# Side-chain replacements in a minibinder for a bacterial DUF458 protein

The target, a bacterial DUF458 domain-containing protein: MYRSPSRGSLNLTEVYWDIVDCIVNNPKDKFNLIIGTDSQNIQDRCCFVTAIIVHKEGKGARYFFTKKYEDNITSLRHKIFFETSLSVEIAGEIFKKLKDSSIKEENFNLEIHLDVGESGDTKDLIREVVGMVIGSGFSPKIKPNSFGASKVADKYTK

The starting minibinder, 64 residues long: EIEEVKNIDKKKYLFAYPTKNKDEVLHMFKYFKRLLKKLGINVKVRLAKVGDTYYALGEDLDAQ

Predicted starting complex, target first:
């Protein structure tokens, strides 16, 4: 179940319909679909938040998010890999629905934003998480160019 | 069931996730394998072990 500040609670199909509605009603605009996951340990569980950002180039954006709790996340590496896997899962589900629709691939771009960068504790993970995203058929972005989805996801992990 | 090998040539894989924690690598292996099958993504995830280090390896089946 997804949440949206402007639309309340939605399932994935309703998120898909909102994206299609945006694109169909704005056929001259280019859309960036940005998916990213962030997480925080809460008591004995890890809360993962995945955000879907629908960005109309040069104009504005809105977003949806969903939460998933996972037991037994044992390290930073484990956490980052699972974040990446969740983003790939959700991106794959949305992309599959968009491919089965009348929406042309030229009207949107889909990116996965990864919470890793060359600075800090995650630099050793970059090759592996980028490899996972590329191997799954998606375009990755890392820090400092991965800012939208990670910020939204982080806001709701608390 | 984790195959012990002499070494891992990371260049042959999209990713090579190393850990000394067996439960960690099994969690990632099971989840990502299930995910790739669900989405029809042509990447094979394998488990391997070099000494006391476990690997989850992503192999691109379209790279031939």
């Amino acid at each position: 179940m997804y949440r949206s500040p402007s639309r309340g609670s939605l399932n994935l199909t309703e998120v898909y319909w909102d994206i299609v509605d945006c694109i169909v009603n704005n056929p001259k605009d280019k859309f960036n679909l940005i998916i990213g996951t962030d997480s925080q340990n809460i008591q004995d569980r890890c809360c993962f938040v995945t955000a879907i950002i629908v960005h109309k180039e040069g104009k504005g954006a809105r977003y949806f998010f969903t939460k998933k709790y996972e037991d037994n996340i044992t390290s930073l590496r484990h956490k980052i890999f699972f974040e990446t896997s969740l983003s790939v899962e959700i991106a794959g589900e949305i992309f599959k629905k968009l491919k089965d629709s009348s929406i042309k691939e030229e009207n949107f771009n889909l990116e996965i934003h990864l919470d890793v960068g060359e600075s800090g504790d995650t630099k050793d993970l970059i090759r592996e998480v980028v490899g996972m995203v590329i191997g799954s058929g998606f375009s990755p972005k890392i820090k400092p160019n991965s800012f939208g989805a990670s910020k939204v996801a982080d806001k709701y992990t608390k | 069931e984790i195959e012990e090998v002499k070494n891992i040539d990371k260049k042959k894989y999209l990713f090579a996730y190393p850990t000394k924690n067996k439960d960690e690598v099994l969690h990632m292996f099971k989840y990502f394998k299930r995910l790739l099958k669900k989405l029809g993504i042509n990447v094979k995830v394998r488990l391997a072990k070099v000494g006391d280090t476990y690997y989850a390896l992503g192999e691109d089946l379209d790279a031939q």

The site on the target was mostly helical. One stretch presented H78, F81, F82, S85 and V88, followed by the acidic E89 and E93. Another contributed M132, G135 and S136, while a loop offered the hydroxyls of T74 and S75. The binder met this surface mainly with its first helix, its first strand and nearby loops.

All structures and outcomes here were computed, so every change in binding is a prediction rather than a measurement. Each mutant carried one replacement and was compared with the parent, meaning the best design up to that point. Residues numbered 64 or below belong to the binder, and all those with higher numbers belong to the target.

## L36→Y

L36, in the binder's first helix, only grazed the target's S136. Replacing it with tyrosine was predicted to boost binding. Y36 formed a hydrogen bond to S136, suggesting that its longer reach and hydroxyl tip suited a polar partner that leucine could not satisfy. This mutant became the parent.

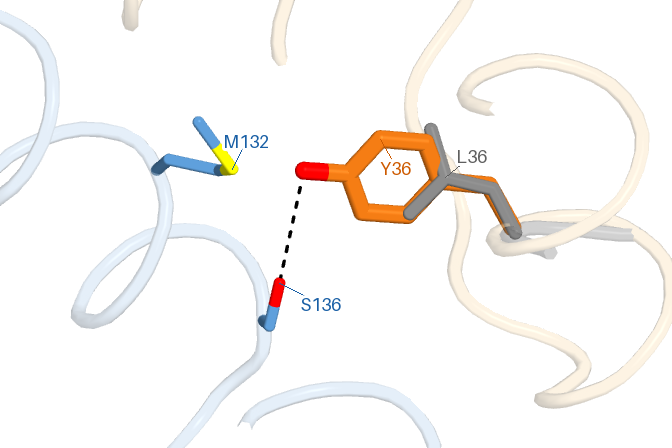
L36→Y, with the old side chain in gray, the new one in orange, and the target's M132 and S136 in blue. Dashes in these pictures mark polar contacts in a single prediction; the text goes by what most predictions agree on, which may be fewer bonds.

## Y17→Q

From the first strand, Y17 lay against R77, H78 and F81 and hydrogen-bonded to the backbone of H78. Glutamine here was predicted to diminish binding sharply. The mutant could not be placed reliably on the target. Glutamine can form hydrogen bonds, but it probably could not stand in for the broad aromatic ring.

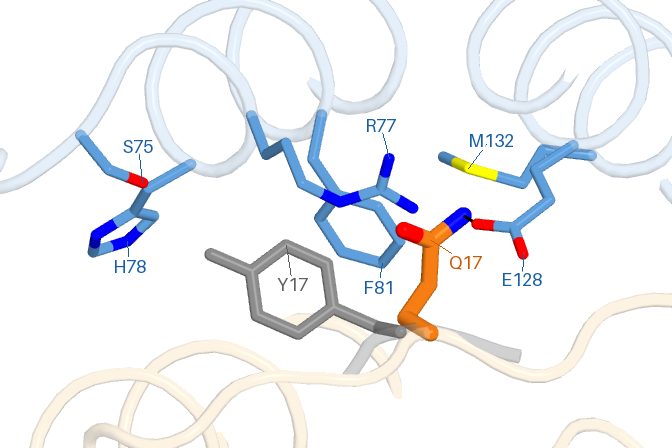
Y17→Q among target residues including R77, H78 and F81.

## N21→T

The loop residue N21 made only glancing contact with the target's T74. A threonine replacement was predicted to be severely damaging, and no dependable bound arrangement emerged. So faint an original contact does not explain so large an effect.

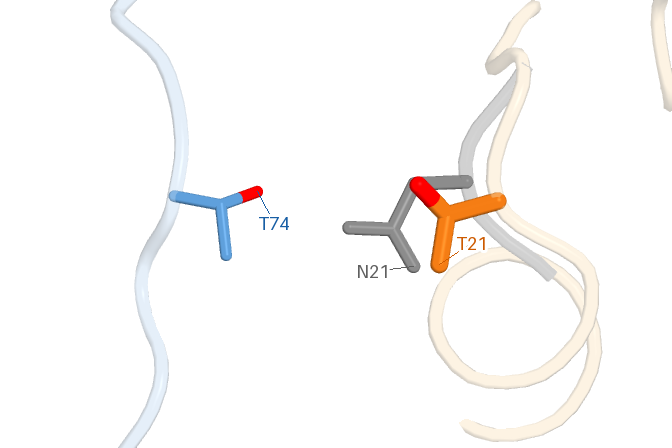
N21→T beside the target's T74.

## N21→D

Aspartate kept the shape of N21, still at the fringe of T74, while adding a negative charge. The predicted result was greatly diminished binding. D21 had no lasting target contact, and hydrogen bonds disappeared between Y17 and H78, E24 and S75, and H27 and E70. Since threonine also fared badly, asparagine may have shaped the loop that positioned these neighbors.

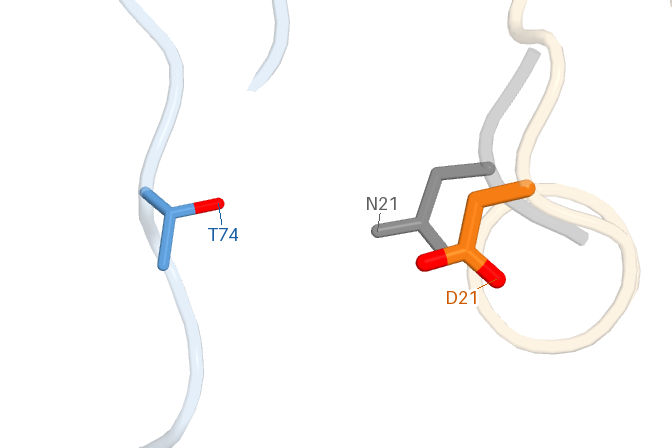
N21→D and the nearby target residue T74.

## L35→F

L35 nestled against S85, V88 and E89, where the binder's helix met the target's. Enlarging it to phenylalanine was predicted to be highly damaging. No convincing complex was obtained, perhaps because a rigid ring was too bulky for a space that leucine already filled.

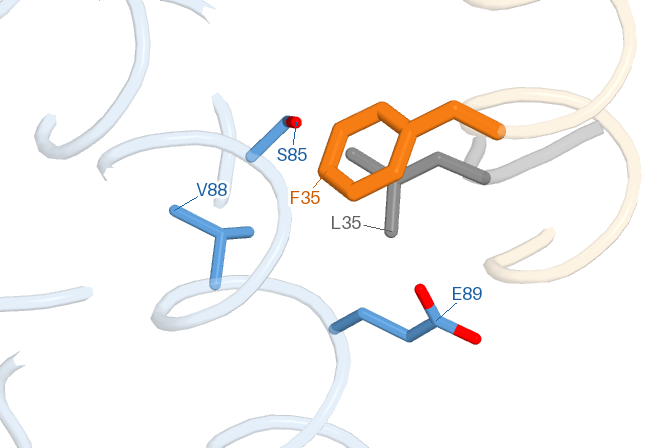
L35→F facing the target's S85, V88 and E89.

## H27→Y

In the parent's first helix, H27 hydrogen-bonded to E70 and H78 and rested against both, as well as F82. Tyrosine was predicted to diminish binding by a wide margin, leaving the binder's placement uncertain. Histidine's compact ring and its nitrogens likely supplied a bonding geometry that the longer tyrosine could not reproduce.

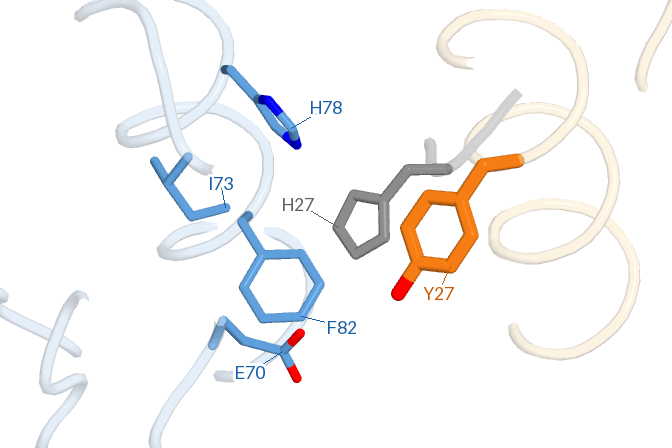
H27→Y with the target's E70, I73, H78 and F82.

## Y17→T

This replacement exchanged the ring spanning R77, H78 and F81 for threonine, a small residue generally comfortable in strands. It was predicted to be very damaging. T17 reached only F81, and the Y36 hydrogen bond to S136 was among the losses elsewhere. Together with the glutamine mutant, this pointed to a need for a large ring at position 17.

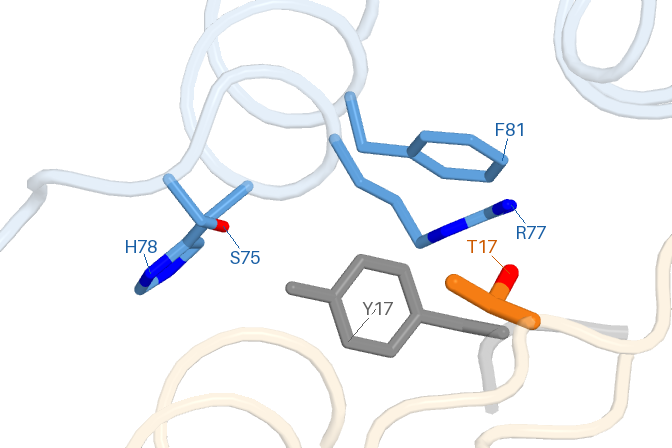
Y17→T near the target's S75, R77, H78 and F81.

## I41→M

I41 sat in the loop after the first helix, touching the target's S136. Methionine was predicted to boost binding substantially. M41 touched the same residue, but contacts shifted elsewhere: Y31 gained a hydrogen bond to the S85 backbone and K38 settled against E89, while F15 and A16 let go of E128, and L39 of G92.

A flexible, unbranched side chain may have let the helix seat better, although the contacts alone do not account for the size of the gain. The new parent carried both Y36 and M41.

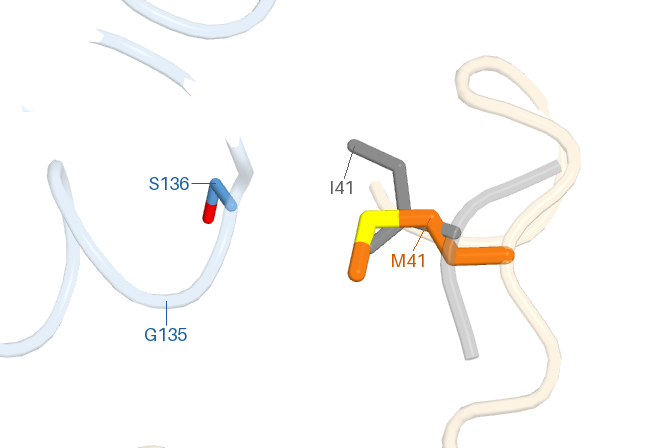
I41→M next to the target's G135 and S136.

## F32→G

The helix residue F32 leaned on the target's M132. Removing its side chain was predicted to diminish binding. Glycine made no persistent target contact, and M28 lost touch with F82. Lost hydrophobic packing and glycine's tendency to loosen helices were both plausible causes.

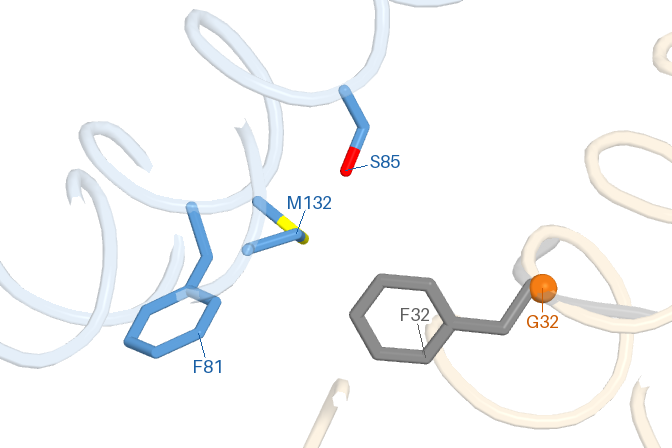
F32→G opposite the target's F81, S85 and M132.

## K10→R

K10, in a binder loop, just brushed the target's E128. Arginine was predicted to be tolerated, with binding essentially unchanged. R10 formed a salt bridge to E128, and A16 regained its backbone hydrogen bond there. Such polar contacts may have done little more than repay the cost of displacing water. The parent kept its lysine.

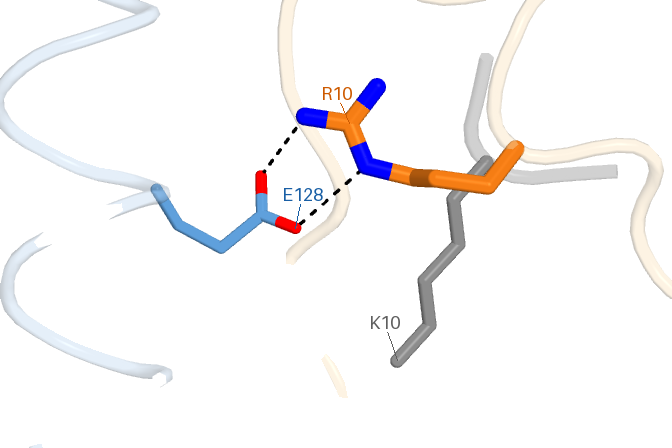
K10→R alongside the target's E128.

## H27→E

Glutamate took the place of the histidine that bonded to E70 and H78 and lay against F82. Binding was predicted to diminish steeply, and no trustworthy pose was found. The new negative charge may have repelled E70. With tyrosine also disfavored, the position seemed to need histidine's particular mix of size and polarity.

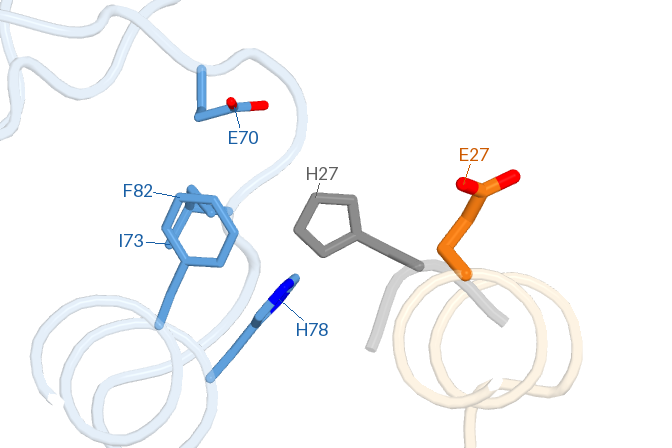
H27→E amid the target's E70, I73, H78 and F82.

## E24→P

Early in the first helix, E24 hydrogen-bonded to T74 and S75 and pressed against H78. A proline replacement was predicted to do considerable damage to binding. P24 still touched T74 and H78, but the hydrogen bonds were gone, as was that of Y17 to the H78 backbone. Packing alone apparently could not replace the carboxylate's hold on the target loop.

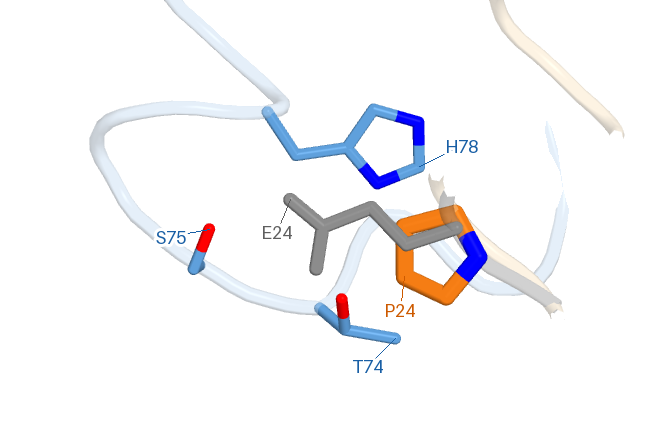
E24→P by the target's T74, S75 and H78.

## F15→E

F15, on the first strand, made hydrophobic contact with M132. Putting glutamate there was predicted to be strongly damaging. E15 scarcely reached F81 and M132, Y17 lost its packing with H78, and Y36 lost its bond to S136. A charge was probably a poor match for this nonpolar patch.

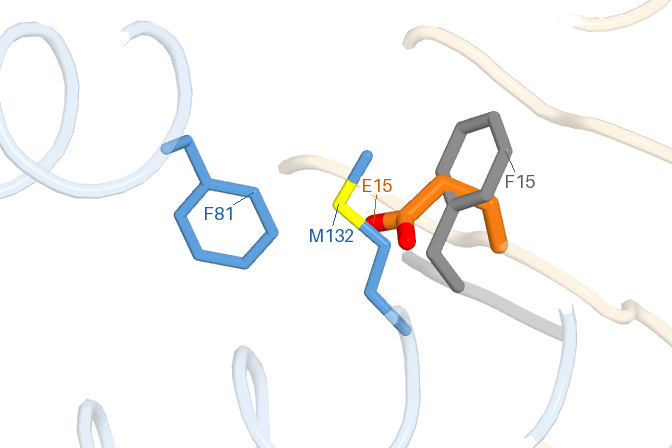
F15→E with the target's F81 and M132.

## K38→Y

Late in the first helix, K38 lay along E89 and E93 and formed salt bridges with them. The change to tyrosine was predicted to diminish binding markedly. Y38 retained only packing against E93, implying that positive charge was what suited this acidic patch.

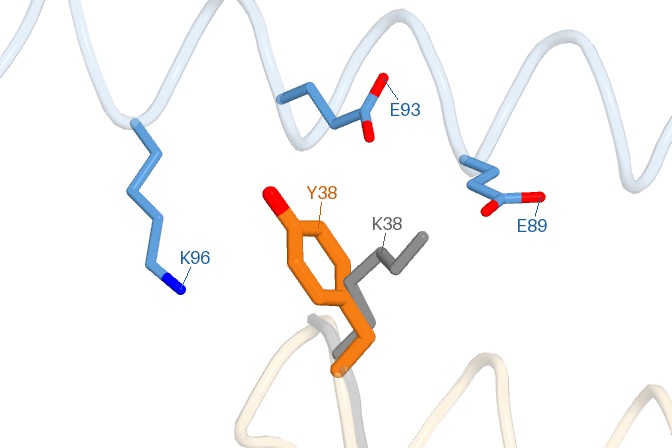
K38→Y near the target's E89, E93 and K96.

## E24→R

Arginine reversed the charge of E24, the hydrogen-bond partner of T74 and S75. This was predicted to be deeply damaging, with no well-defined complex to inspect. Like proline, arginine has no side-chain acceptor for those hydroxyls, which may explain both results.

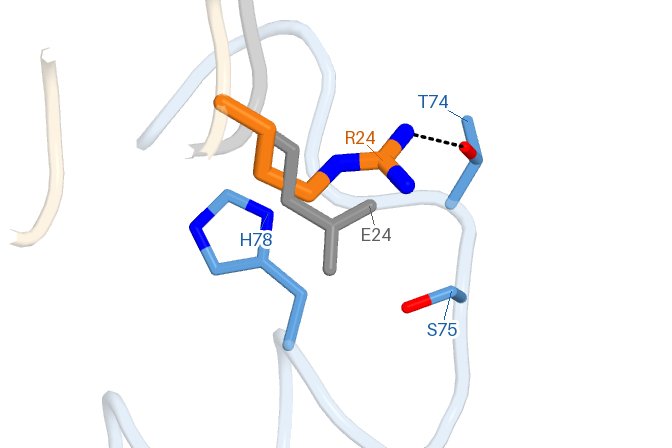
E24→R beside the target's T74, S75 and H78.

## Y31→L

In the middle of the first helix, Y31 contacted F82, S85 and L86 and hydrogen-bonded to E89 and the S85 backbone. Leucine was predicted to be tolerated, without a clear gain or loss. L31 kept contact with F82 and S85, so tyrosine's ring and hydroxyl appeared dispensable. The replacement was not carried forward.

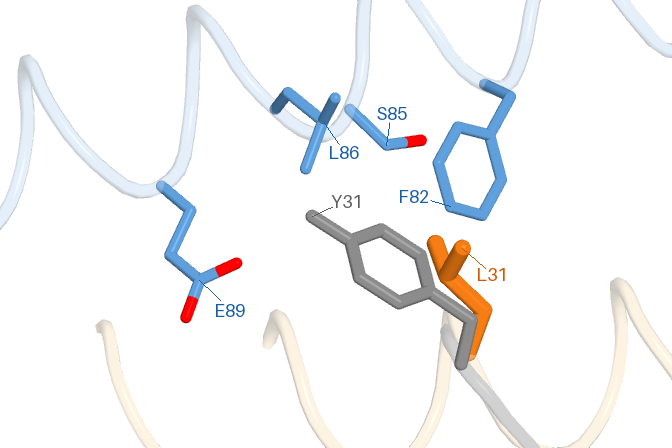
Y31→L facing the target's F82, S85, L86 and E89.

## Y36→R

Y36, introduced earlier, still hydrogen-bonded to S136. Exchanging it for arginine was predicted to diminish binding heavily. R36 found no stable target partner, and Y31 lost its bond to the S85 backbone. Length and polarity seemed insufficient, and tyrosine's rigid ring may have held its hydroxyl in a spot that neither leucine nor arginine could serve.

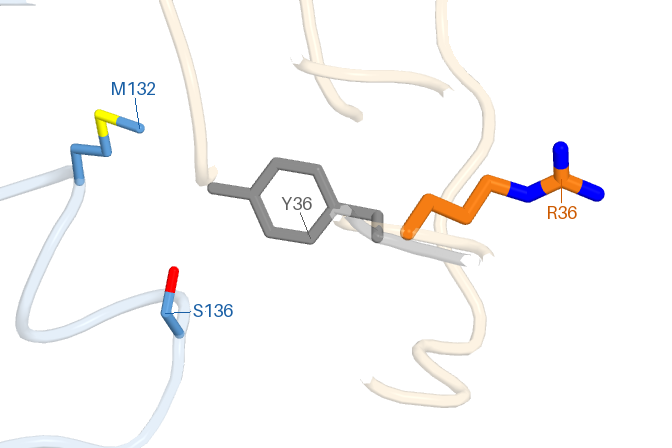
Y36→R with the target's M132 and S136.

## Y31→N

Asparagine put a small amide where Y31 had spanned F82, S85, L86 and E89. The replacement was predicted to be advantageous. N31 stayed against F82 and hydrogen-bonded to S85. Because leucine had merely matched tyrosine, the benefit probably came from a short polar group suited to the serine rather than from smaller size alone. This replacement was kept.

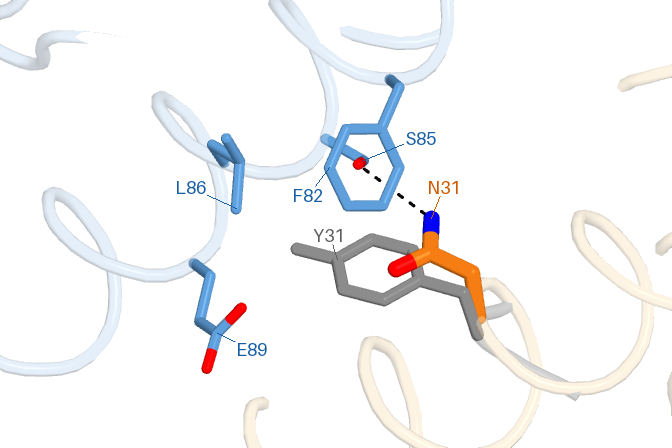
Y31→N opposite the target's F82, S85, L86 and E89.

## The design with L36→Y, I41→M and Y31→N

The best design overall combined these three replacements. Its modelled interface was well defined, and it was predicted to bind far better than the starting minibinder.

Its sequence: EIEEVKNIDKKKYLFAYPTKNKDEVLHMFKNFKRLYKKLGMNVKVRLAKVGDTYYALGEDLDAQ

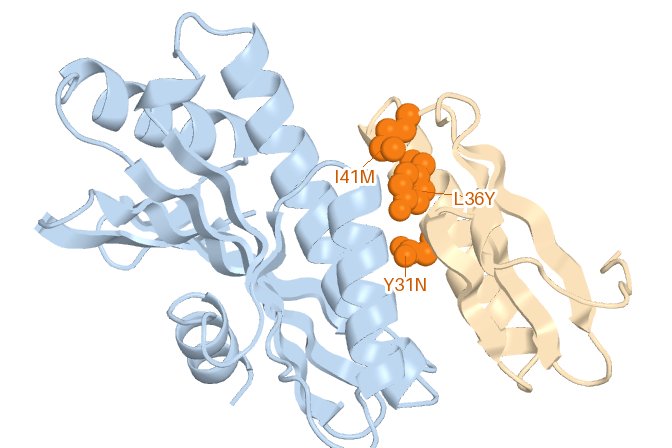
The whole final complex, with the target in pale blue, the binder in pale orange, and side chains that differ from the start as orange spheres.

## What this target wants from a binder

Around the target's H78, F81 and F82, the predictions favored a large aromatic residue at binder position 17 and a histidine at 27, with M28 packed alongside. They also favored glutamate at 24 to accept hydrogen bonds from T74 and S75. Farther along the helix, the preferred residues were a small amide at 31 for S85, a leucine at 35 against V88, and a positive charge at 38 for E89 and E93.

Near M132 and S136, the predictions favored phenylalanines at 15 and 32, a hydrogen-bonding tyrosine at 36 and a flexible methionine at 41. Asparagine at 21 was worth keeping despite its minimal contact with the target.

The changes to avoid, by the same predictions, were removing the rings at 17 or 32, crowding position 35, placing acids at 15 or 27, and giving up the polar partnerships at 24, 27, 36 or 38. An added salt bridge at position 10 brought no clear predicted benefit, so a new contact was not in itself a reason to keep a replacement.